# Designing a minibinder against a streptococcal flavin reductase

The target is flavin reductase from Streptococcus.

Target sequence: MIREIPLEKAHRILALSSVTFVSSATEDDKNIMPAGWVGTVATDILSVIMDSANYTRKVMENSGYFVLQVPRASQSDLIVELAKSRHVHEDKLAKLSFFDPSNQGYPLLEDCLAWVVCEIIPEQRNQEVYDLFLGRIVAAWADDSVFRAGRWHLDQVDPQNRPVHYVAGGQFYQTGNGFQLADPFTAD

Starting binder sequence: MEELRRRLKRLEKRYAEIAEVMLRIMRKNGVADHLGGFGPENISILPVARYVEENPGDFEPDDLAEMQALVDIQLQIREQILATTREIRARR

Here is the predicted structure of the unmutated complex.
């Protein structure tokens, strides 16, 4: 079941994924592409690198926001397919389904594990010199079968339904089982 | 406004087409994994330009010359995209 995440815990969805889908939409346009250069800047601020000519960059500059979503390992071929340029492959979105529990028009890709919406913090120098976008988290959701109470719970989840790690050249690694140490803030 | 949007679309399409050629050359030379991307939409010119400048020996000589020329073109198109985008935003 898709459930809202408390905003102060939403950044934790990126802890187990080296690749996301980044999406945005205006009333008249929409795009989605994979992004591997995403980061956590603060508990409520995320970052993404978006090349000057990425179709999604044009859309998110117009809309003022971006969505990051954590794909399943079973979506690894979709990661490769969505890497095709919308400028040359205009029909790449035709078979995709999007949803938005908030009814704000956010393009959340169906079947991902978690989603976070970020309003862009305008920083012209970062954007023009480094292709770097900072975004403040304003909404987040996750599939509660894999993420709940601000944490991933993957040990009993089929590996194909876990986050995936992209290395390079089509090489992916699956997320393994977790382990637990004593909490350093409450341990004696 | 419509002329600026058409110019931007034309620049972005040209950029993407060149990025596909650059990716093909980098794959041929076994260095595509240094792009950090998944395909043509994910090629970022700034890391590619730095890689070619710092590692010319990783390319066959004819491929190096072609990559250097494509990098110069992409950087020029990038500047035009940024300038056009700034002008569009200024009119909103």
């Amino acid at each position: 079941m898709i459930r809202e995440i408390p905003l102060e815990k939403a950044h934790r969805i990126l802890a187990l994924s080296s690749v996301t889908f980044v999406s945005s939409a205006t009333e008249d346009d929409k795009n989605i592409m994979p992004a591997g250069w995403v980061g956590t800047v603060a508990t409520d601020i995320l970052s993404v690198i978006m090349d000057s000519a990425n179709y999604t960059r044009k859309v998110m500059e117009n809309s003022g926001y971006f969505v990051l979503q954590v794909p399943r390992a079973s979506q690894s071929d979709l990661i490769v397919e969505l890497a095709k340029s919308r400028h040359v492959h205009e029909d790449k979105l035709a078979k995709l389904s999007f949803f938005d529990p908030s009814n704000q028009g956010y393009p959340l890709l169906e079947d991902c594990l978690a989603w976070v919406v970020c309003e862009i913090i305008p920083e012209q120098r970062n954007q023009e010199v480094y292709d770097l976008f900072l975004g403040r988290i304003v909404a987040a959701w996750a599939d509660d079968s894999v993420f709940r109470a601000g944490r991933w719970h993957l040990d009993q989840v089929d590996p194909q339904n876990r986050p995936v790690h992209y290395v390079a050249g089509g090489q992916f690694y699956q997320t393994g089982n977790g382990f637990q140490l004593a909490d350093p803030f409450t341990a004696d | 406004m419509e002329e600026l949007r058409r110019r931007l679309k034309r620049l972005e399409k040209r950029y993407a087409e060149i990025a596909e050629v650059m990716l093909r050359i980098m794959r041929k030379n076994g260095v595509a994994d240094h792009l950090g991307g998944f395909g043509p939409e994910n090629i970022s010119i700034l890391p590619v330009a730095r890689y070619v400048e710092e590692n010319p020996g990783d390319f066959e000589p004819d491929d190096l010359a072609e990559m250097q020329a494509l990098v110069d073109i992409q950087l020029q198109i990038r500047e035009q995209i940024l300038a056009t985008t700034r002008e569009i935003r200024a009119r909103r």

Every structure here is a computed model of the two proteins together, and every binding outcome is a prediction drawn from such models, not a measurement.

## 1. L35Y and T85M

Do L35Y and T85M weaken or strengthen the binder's grip on the target?

Prediction: Neither; the modelled grip is essentially unchanged.

In binder helix 2, Leu35 grazes the target's Trp37, while Tyr35 finds no lasting partner. In helix 4, Met85 rests against the target's Glu61, which the shorter threonine only brushed. Elsewhere, binder Leu82 gains packing while Phe38 and Ser44 lose some, so the effects may cancel. The starting design remains the current lead.

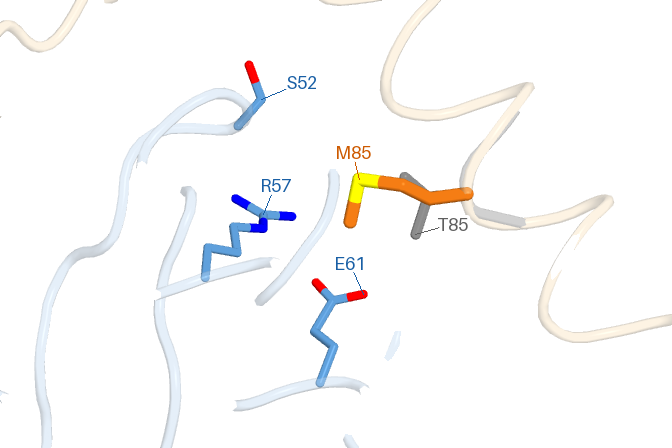
T85M near target Ser52, Arg57 and Glu61, with the old side chain gray, the new one orange and target residues blue. In every panel, a dashed line is a polar contact in that particular model; the description keeps to bonds found in a majority of the models.

## 2. F38A and E41L

F38A with E41L: keep or toss?

Prediction: Either. Computed binding is about the same.

Both positions lie in the binder loop between helices 2 and 3. Phe38 lies against a largely nonpolar target patch including Pro34, Ile79 and Tyr166, which alanine gives up. Binder Glu41 hydrogen-bonds to target Asn31, Asn54, Ala83 and Arg86 and forms a salt bridge with Lys92, whereas Leu41 simply leans on target Tyr166. The contacts do not explain why such losses cost so little. Neither change is carried forward.

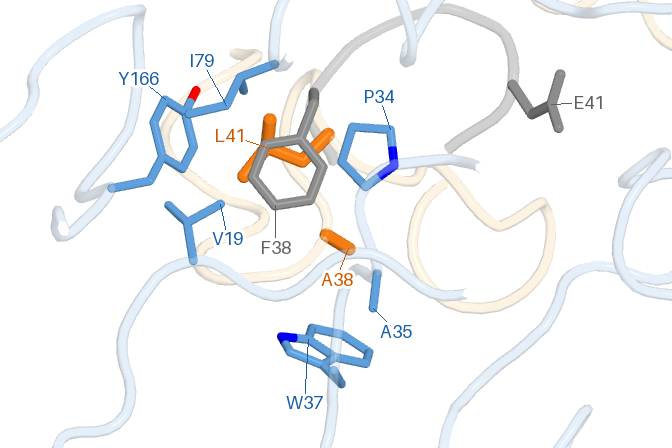
E41L and F38A, with the old binder laid onto the new pose, near target Pro34, Trp37, Ile79 and Tyr166.

## 3. K9D and D33Y

If a variant with K9D and D33Y were built, would it beat the current lead at binding?

Prediction: Most likely, yes.

In binder helix 1, Lys9 has no stable partner, but Asp9 forms a salt bridge with the target's Lys58. In helix 2, Asp33 sits against target Ala168, while Tyr33 only skims Tyr166, Ala168 and Gly169. Swapping a positive charge for a negative one near a lysine is a plausible source of the gain, though neither change is tested alone. Both enter the current lead.

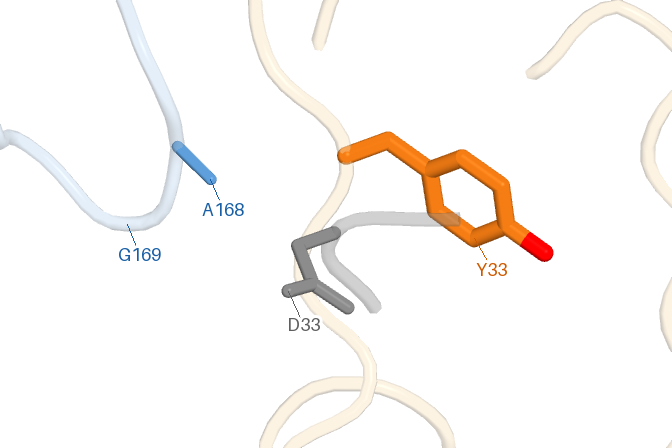
D33Y beside target Ala168 and Gly169.

## 4. E41L and R78E

Do E41L and R78E undermine what the current lead already does well?

Prediction: Yes, they undermine modelled binding severely.

In the lead, Arg78 of binder helix 4 pairs with the target's Asp131 and hydrogen-bonds to the backbone of Glu128, while binder Glu41 pairs with target Lys92. The variant cannot be placed reliably on the target, so its contacts are unknown. Since E41L is tolerated in variant 2, suspicion falls on Glu78 facing acidic neighbours, although the backgrounds differ. The lead stands.

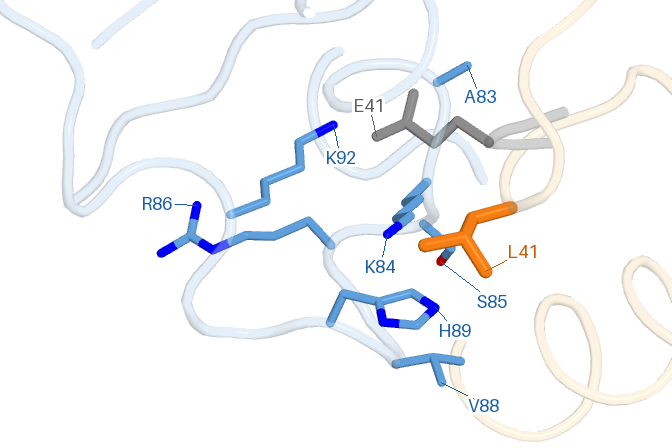
E41L, with the variant laid onto the earlier design's pose, near target Ala83, Ser85, Arg86 and Lys92.

## 5. R78D and R89P

What verdict describes the binding consequence of R78D with R89P?

Prediction: Decline, and a steep one.

Again an acid replaces binder Arg78, and again no dependable arrangement emerges, which fits repulsion from the target's Asp131 and Glu128. Binder Arg89 only brushes target Glu61, but proline lacks a backbone amide hydrogen and may disturb the end of helix 4. Either change could be responsible, and both are dropped.

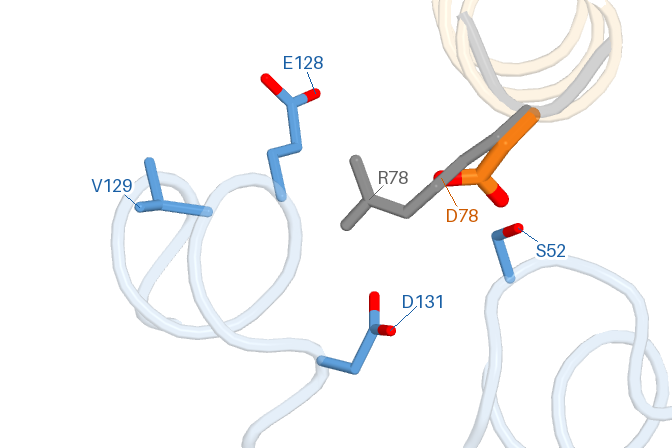
R78D, with the variant laid onto the earlier design's pose, near target Ser52, Glu128, Val129 and Asp131.

## 6. N42M and P47A

Do N42M and P47A loosen or tighten the binder's hold?

Prediction: They are expected to tighten it.

In the binder loop, Asn42 hardly reaches the target, whereas Met42 settles against its Pro34 and Ala83. A flexible, nonpolar side chain plausibly suits those nonpolar partners. In helix 3, Ala47 keeps proline's contact with target Trp37. Binder Phe38, Glu41 and Arg78 also pick up contacts, although others disappear, including Asp9's salt bridge. The credit cannot be divided, and both changes join the current lead.

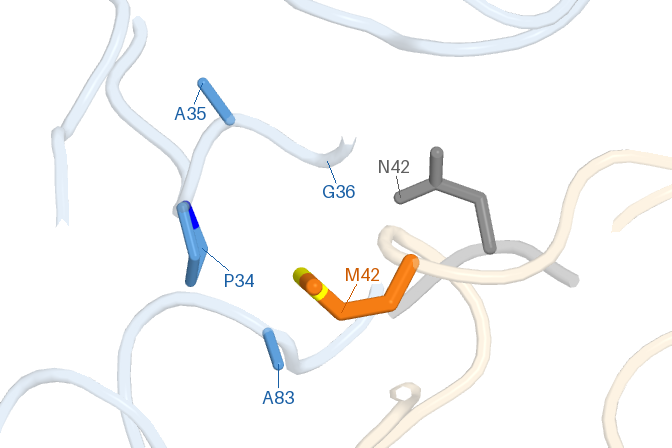
N42M, with the old binder laid onto the new pose, near target Pro34, Ala35, Gly36 and Ala83.

## 7. L8E and E41K

As far as binding goes, should we keep or toss L8E with E41K?

Prediction: Toss; computed binding is far worse.

In binder helix 1, Glu8 makes a salt bridge with the target's Lys58, which leucine only grazed. In the loop, however, Lys41 retains just a backbone hydrogen bond to target Asn54, losing glutamate's hold on the target stretch from Ala83 to Arg86. That stretch carries positive charges, so it may reject lysine even though neutral leucine is tolerated in variant 2.

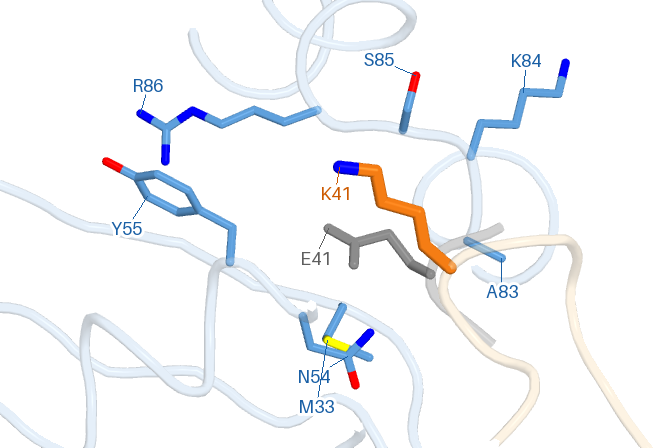
E41K among target Asn54, Ala83, Lys84, Ser85 and Arg86.

## 8. D9Q and I43V

Would a variant carrying D9Q and I43V outdo the current lead?

Prediction: Probably not; they would be about even.

In this lead, binder Asp9 only skims the target's His87, so Gln9, with no lasting contact, gives up little. In the binder loop, isoleucine and valine at position 43 both sit at the fringe of target Asp51. Neither change seems to disturb anything important, and the lead is retained.

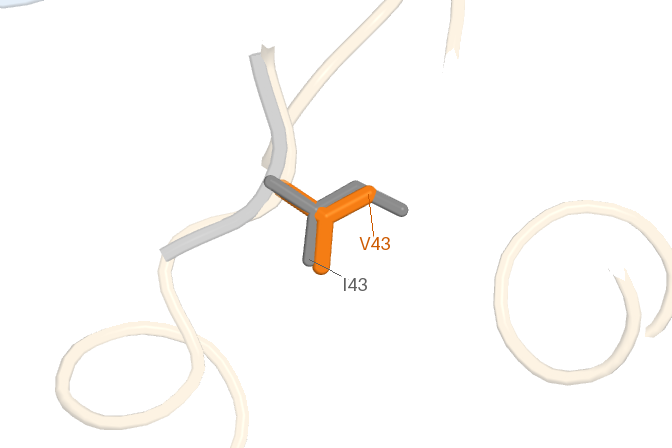
I43V, with no target residue near enough to be drawn.

## 9. S44Y and I45Y

Do S44Y and I45Y undercut the current lead's strengths?

Prediction: Yes, expected binding falls.

In the binder loop, Ser44 scarcely meets the target, while Tyr44 presses against its Trp37, Ile49 and Asp51 and hydrogen-bonds to Asp131. Tyr45 preserves isoleucine's backbone bond to target Asp51. Yet binder Glu41 loses its backbone bond to target Asn54, and binder Leu46 leaves target Tyr130. The bulky rings may win their contacts by displacing their neighbours. Neither is kept.

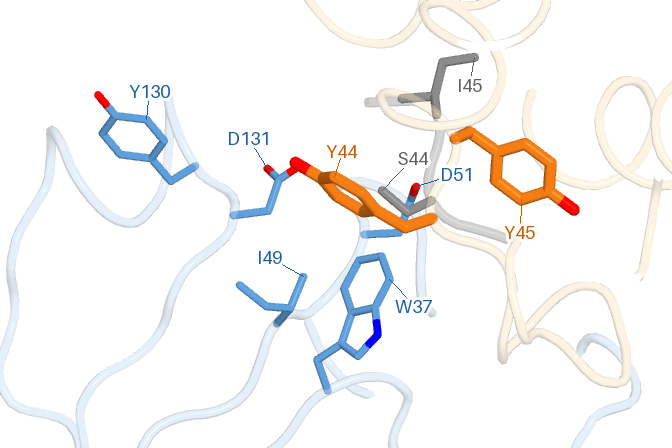
S44Y and I45Y near target Trp37, Ile49, Asp51, Tyr130 and Asp131.

## 10. F38N and R92N

What effect do F38N and R92N have on binding?

Prediction: None, or nearly so.

In the lead's loop, Phe38 lies against target residues including Ile79, Val80, Tyr166 and Phe172. Asn38 covers less of this patch but hydrogen-bonds to Tyr166, which binder Met42 now also touches, perhaps in compensation. The binder's terminal Arg92 only brushes target Glu61 and Asn62, and asparagine lets go of them. The lead is unchanged.

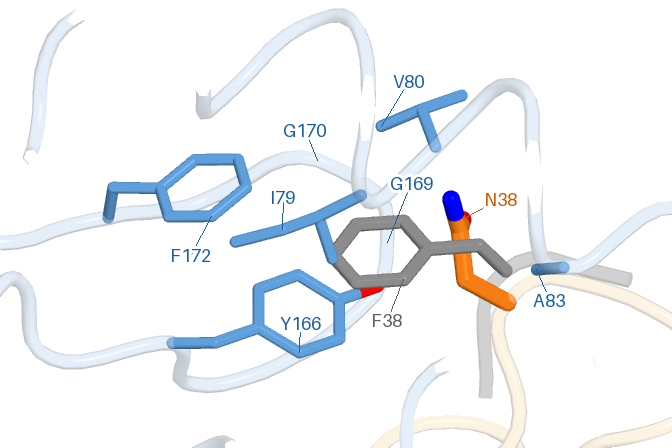
F38N near target Ile79, Val80, Tyr166 and Phe172.

## 11. E12D and R86P

Do E12D and R86P weaken or strengthen the grip?

Prediction: They weaken the modelled grip.

In binder helix 1, Asp12 preserves glutamate's salt bridge with target Lys58 and its packing against His87. In helix 4, Pro86 forfeits arginine's salt bridge with target Glu128, and binder Leu82 also slips off that residue. The lost charge pair and a distorted helix seem the likelier causes, though the shorter acid is not cleared. Both changes are discarded.

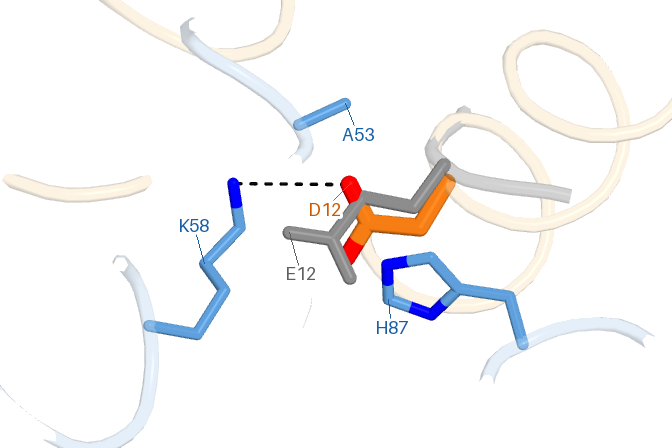
E12D near target Ala53, Lys58 and His87.

## 12. L46Y and R86H

L46Y with R86H: keep or toss?

Prediction: Toss; expected binding worsens sharply.

In the lead, Leu46 of helix 3 rests on the target's Tyr130, and binder Arg86 pairs with target Glu128. The variant yields no trustworthy complex, so there are no new contacts to inspect. Tyrosine may crowd its site, and the shorter, mostly neutral histidine is probably a poor substitute for arginine.

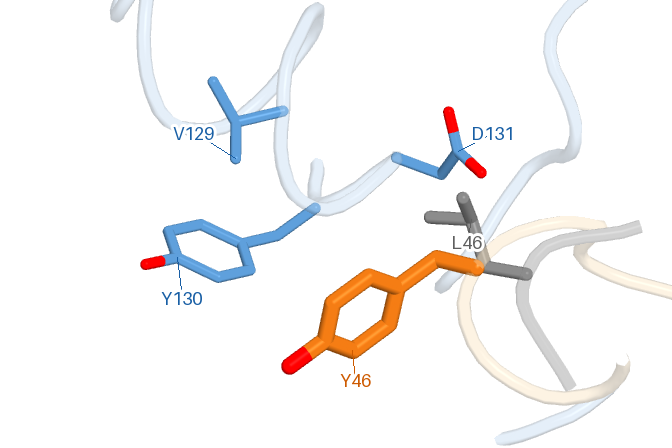
L46Y beside target Val129, Tyr130 and Asp131.

## 13. K13G and L82G

Supposing we built the variant with K13G and L82G, would it beat the current lead?

Prediction: Probably not; it would fall far short.

Binder Lys13, in helix 1, lies against target His87, and binder Leu82, in helix 4, against target Glu128. Glycine has no side chain to maintain either contact, and its flexibility may also destabilize both helices. We cannot tell which position matters more, and the lead stays.

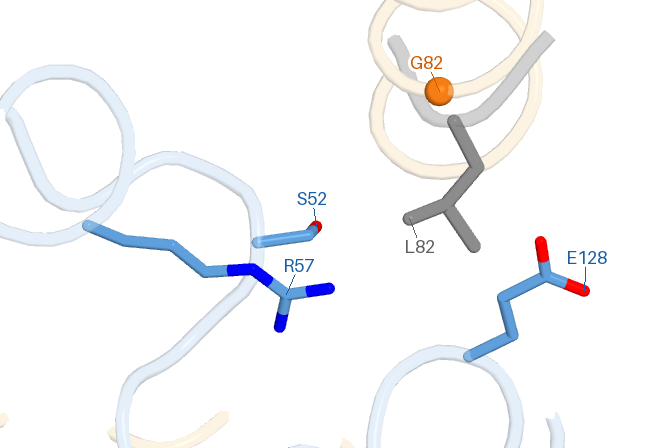
L82G near target Ser52, Arg57 and Glu128.

## 14. G36K and I43R

Do G36K and I43R undermine what the current lead does well?

Prediction: Yes, computed binding suffers.

Position 36, in binder helix 2, grazes target Tyr166 before and after, with lysine also brushing Val167. Loop position 43 stays at the edge of target Asp51. These direct contacts explain little. Binder Glu41 does lose its backbone bond to target Ala83, hinting that the long, charged side chains reshape the loop. Neither change is adopted.

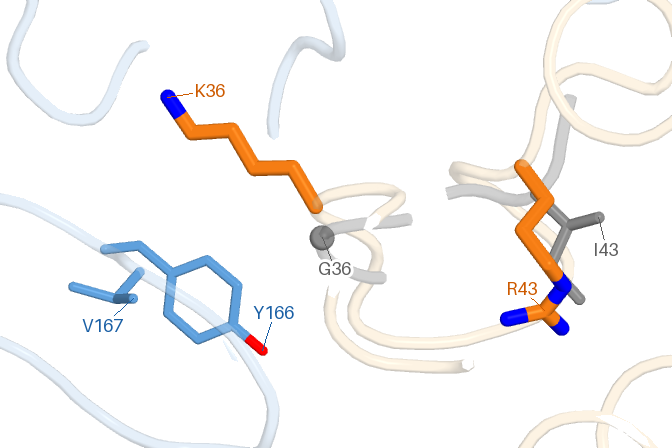
G36K and I43R, shown with target Tyr166 and Val167.

## 15. Y15A and Y33D

Which verdict sums up the binding consequence of Y15A with Y33D?

Prediction: Improvement.

In binder helix 1, Tyr15 hydrogen-bonds to target Asp51 and lies against Ala53, which Ala15 only just reaches. In helix 2, position 33 returns to aspartate, still touching target Ala168. Meanwhile, binder Asp9 regains its salt bridge with target Lys58 and binder Glu12 adds a hydrogen bond to target His87, though binder Leu46 leaves target Tyr130. Removing the ring at position 15 may let helix 1 seat better, but neither change is isolated. Both are kept.

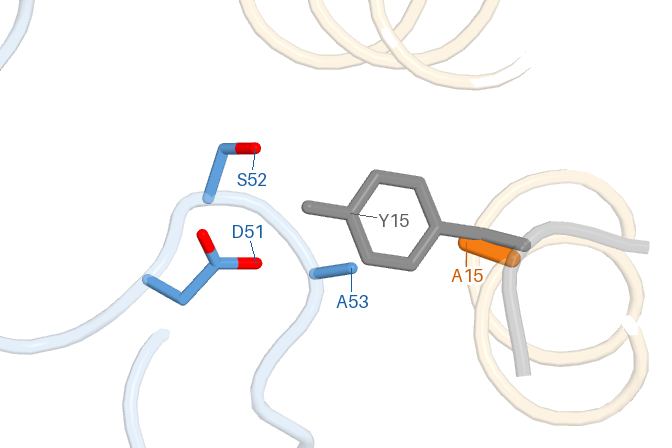
Y15A near target Asp51, Ser52 and Ala53.

## The resulting design

Variant 15 is the best overall, with far better predicted binding than the start and a confidently modelled interface. Its net changes are K9D, Y15A, N42M and P47A.

Final sequence: MEELRRRLDRLEKRAAEIAEVMLRIMRKNGVADHLGGFGPEMISILAVARYVEENPGDFEPDDLAEMQALVDIQLQIREQILATTREIRARR

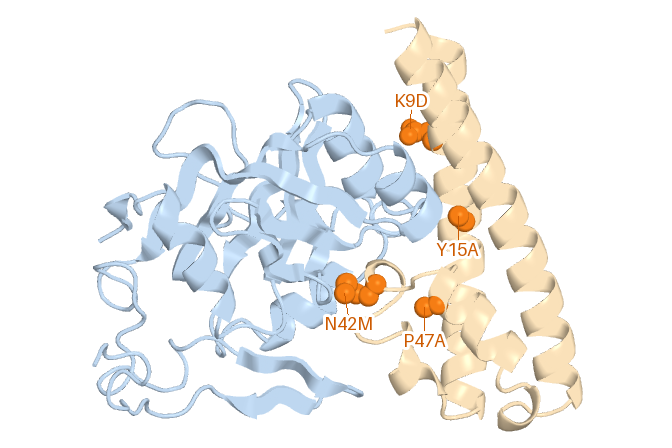
The whole final complex, with the target pale blue, the binder pale orange and side chains that differ from the start as orange spheres.

## What does this target want from a binder?

The predictions favor matching charges on the binder's helices. Helix 1 presents acids at positions 9 and 12 to the target's Lys58, with Glu12 and Lys13 against target His87, although position 9 also tolerates glutamine. Helix 4 presents Arg78, Arg86 and Arg89 to the target's Asp131, Glu128 and Glu61, supported by packing from binder Leu82.

In the binder loop, they favor Glu41 beside the target's basic stretch, nonpolar Met42 against target Pro34 and Ala83, and a backbone bond from position 45 to target Asp51. Binder position 38 is more forgiving than its packing suggests, and alanine suffices at 15 and 47.

Because the changes come in pairs, each warning is an inference. The predictions argue against acids at binder position 78, lysine at 41, replacing Arg86, proline or glycine at helical contact sites, and extra bulk at 36 or 43 to 46.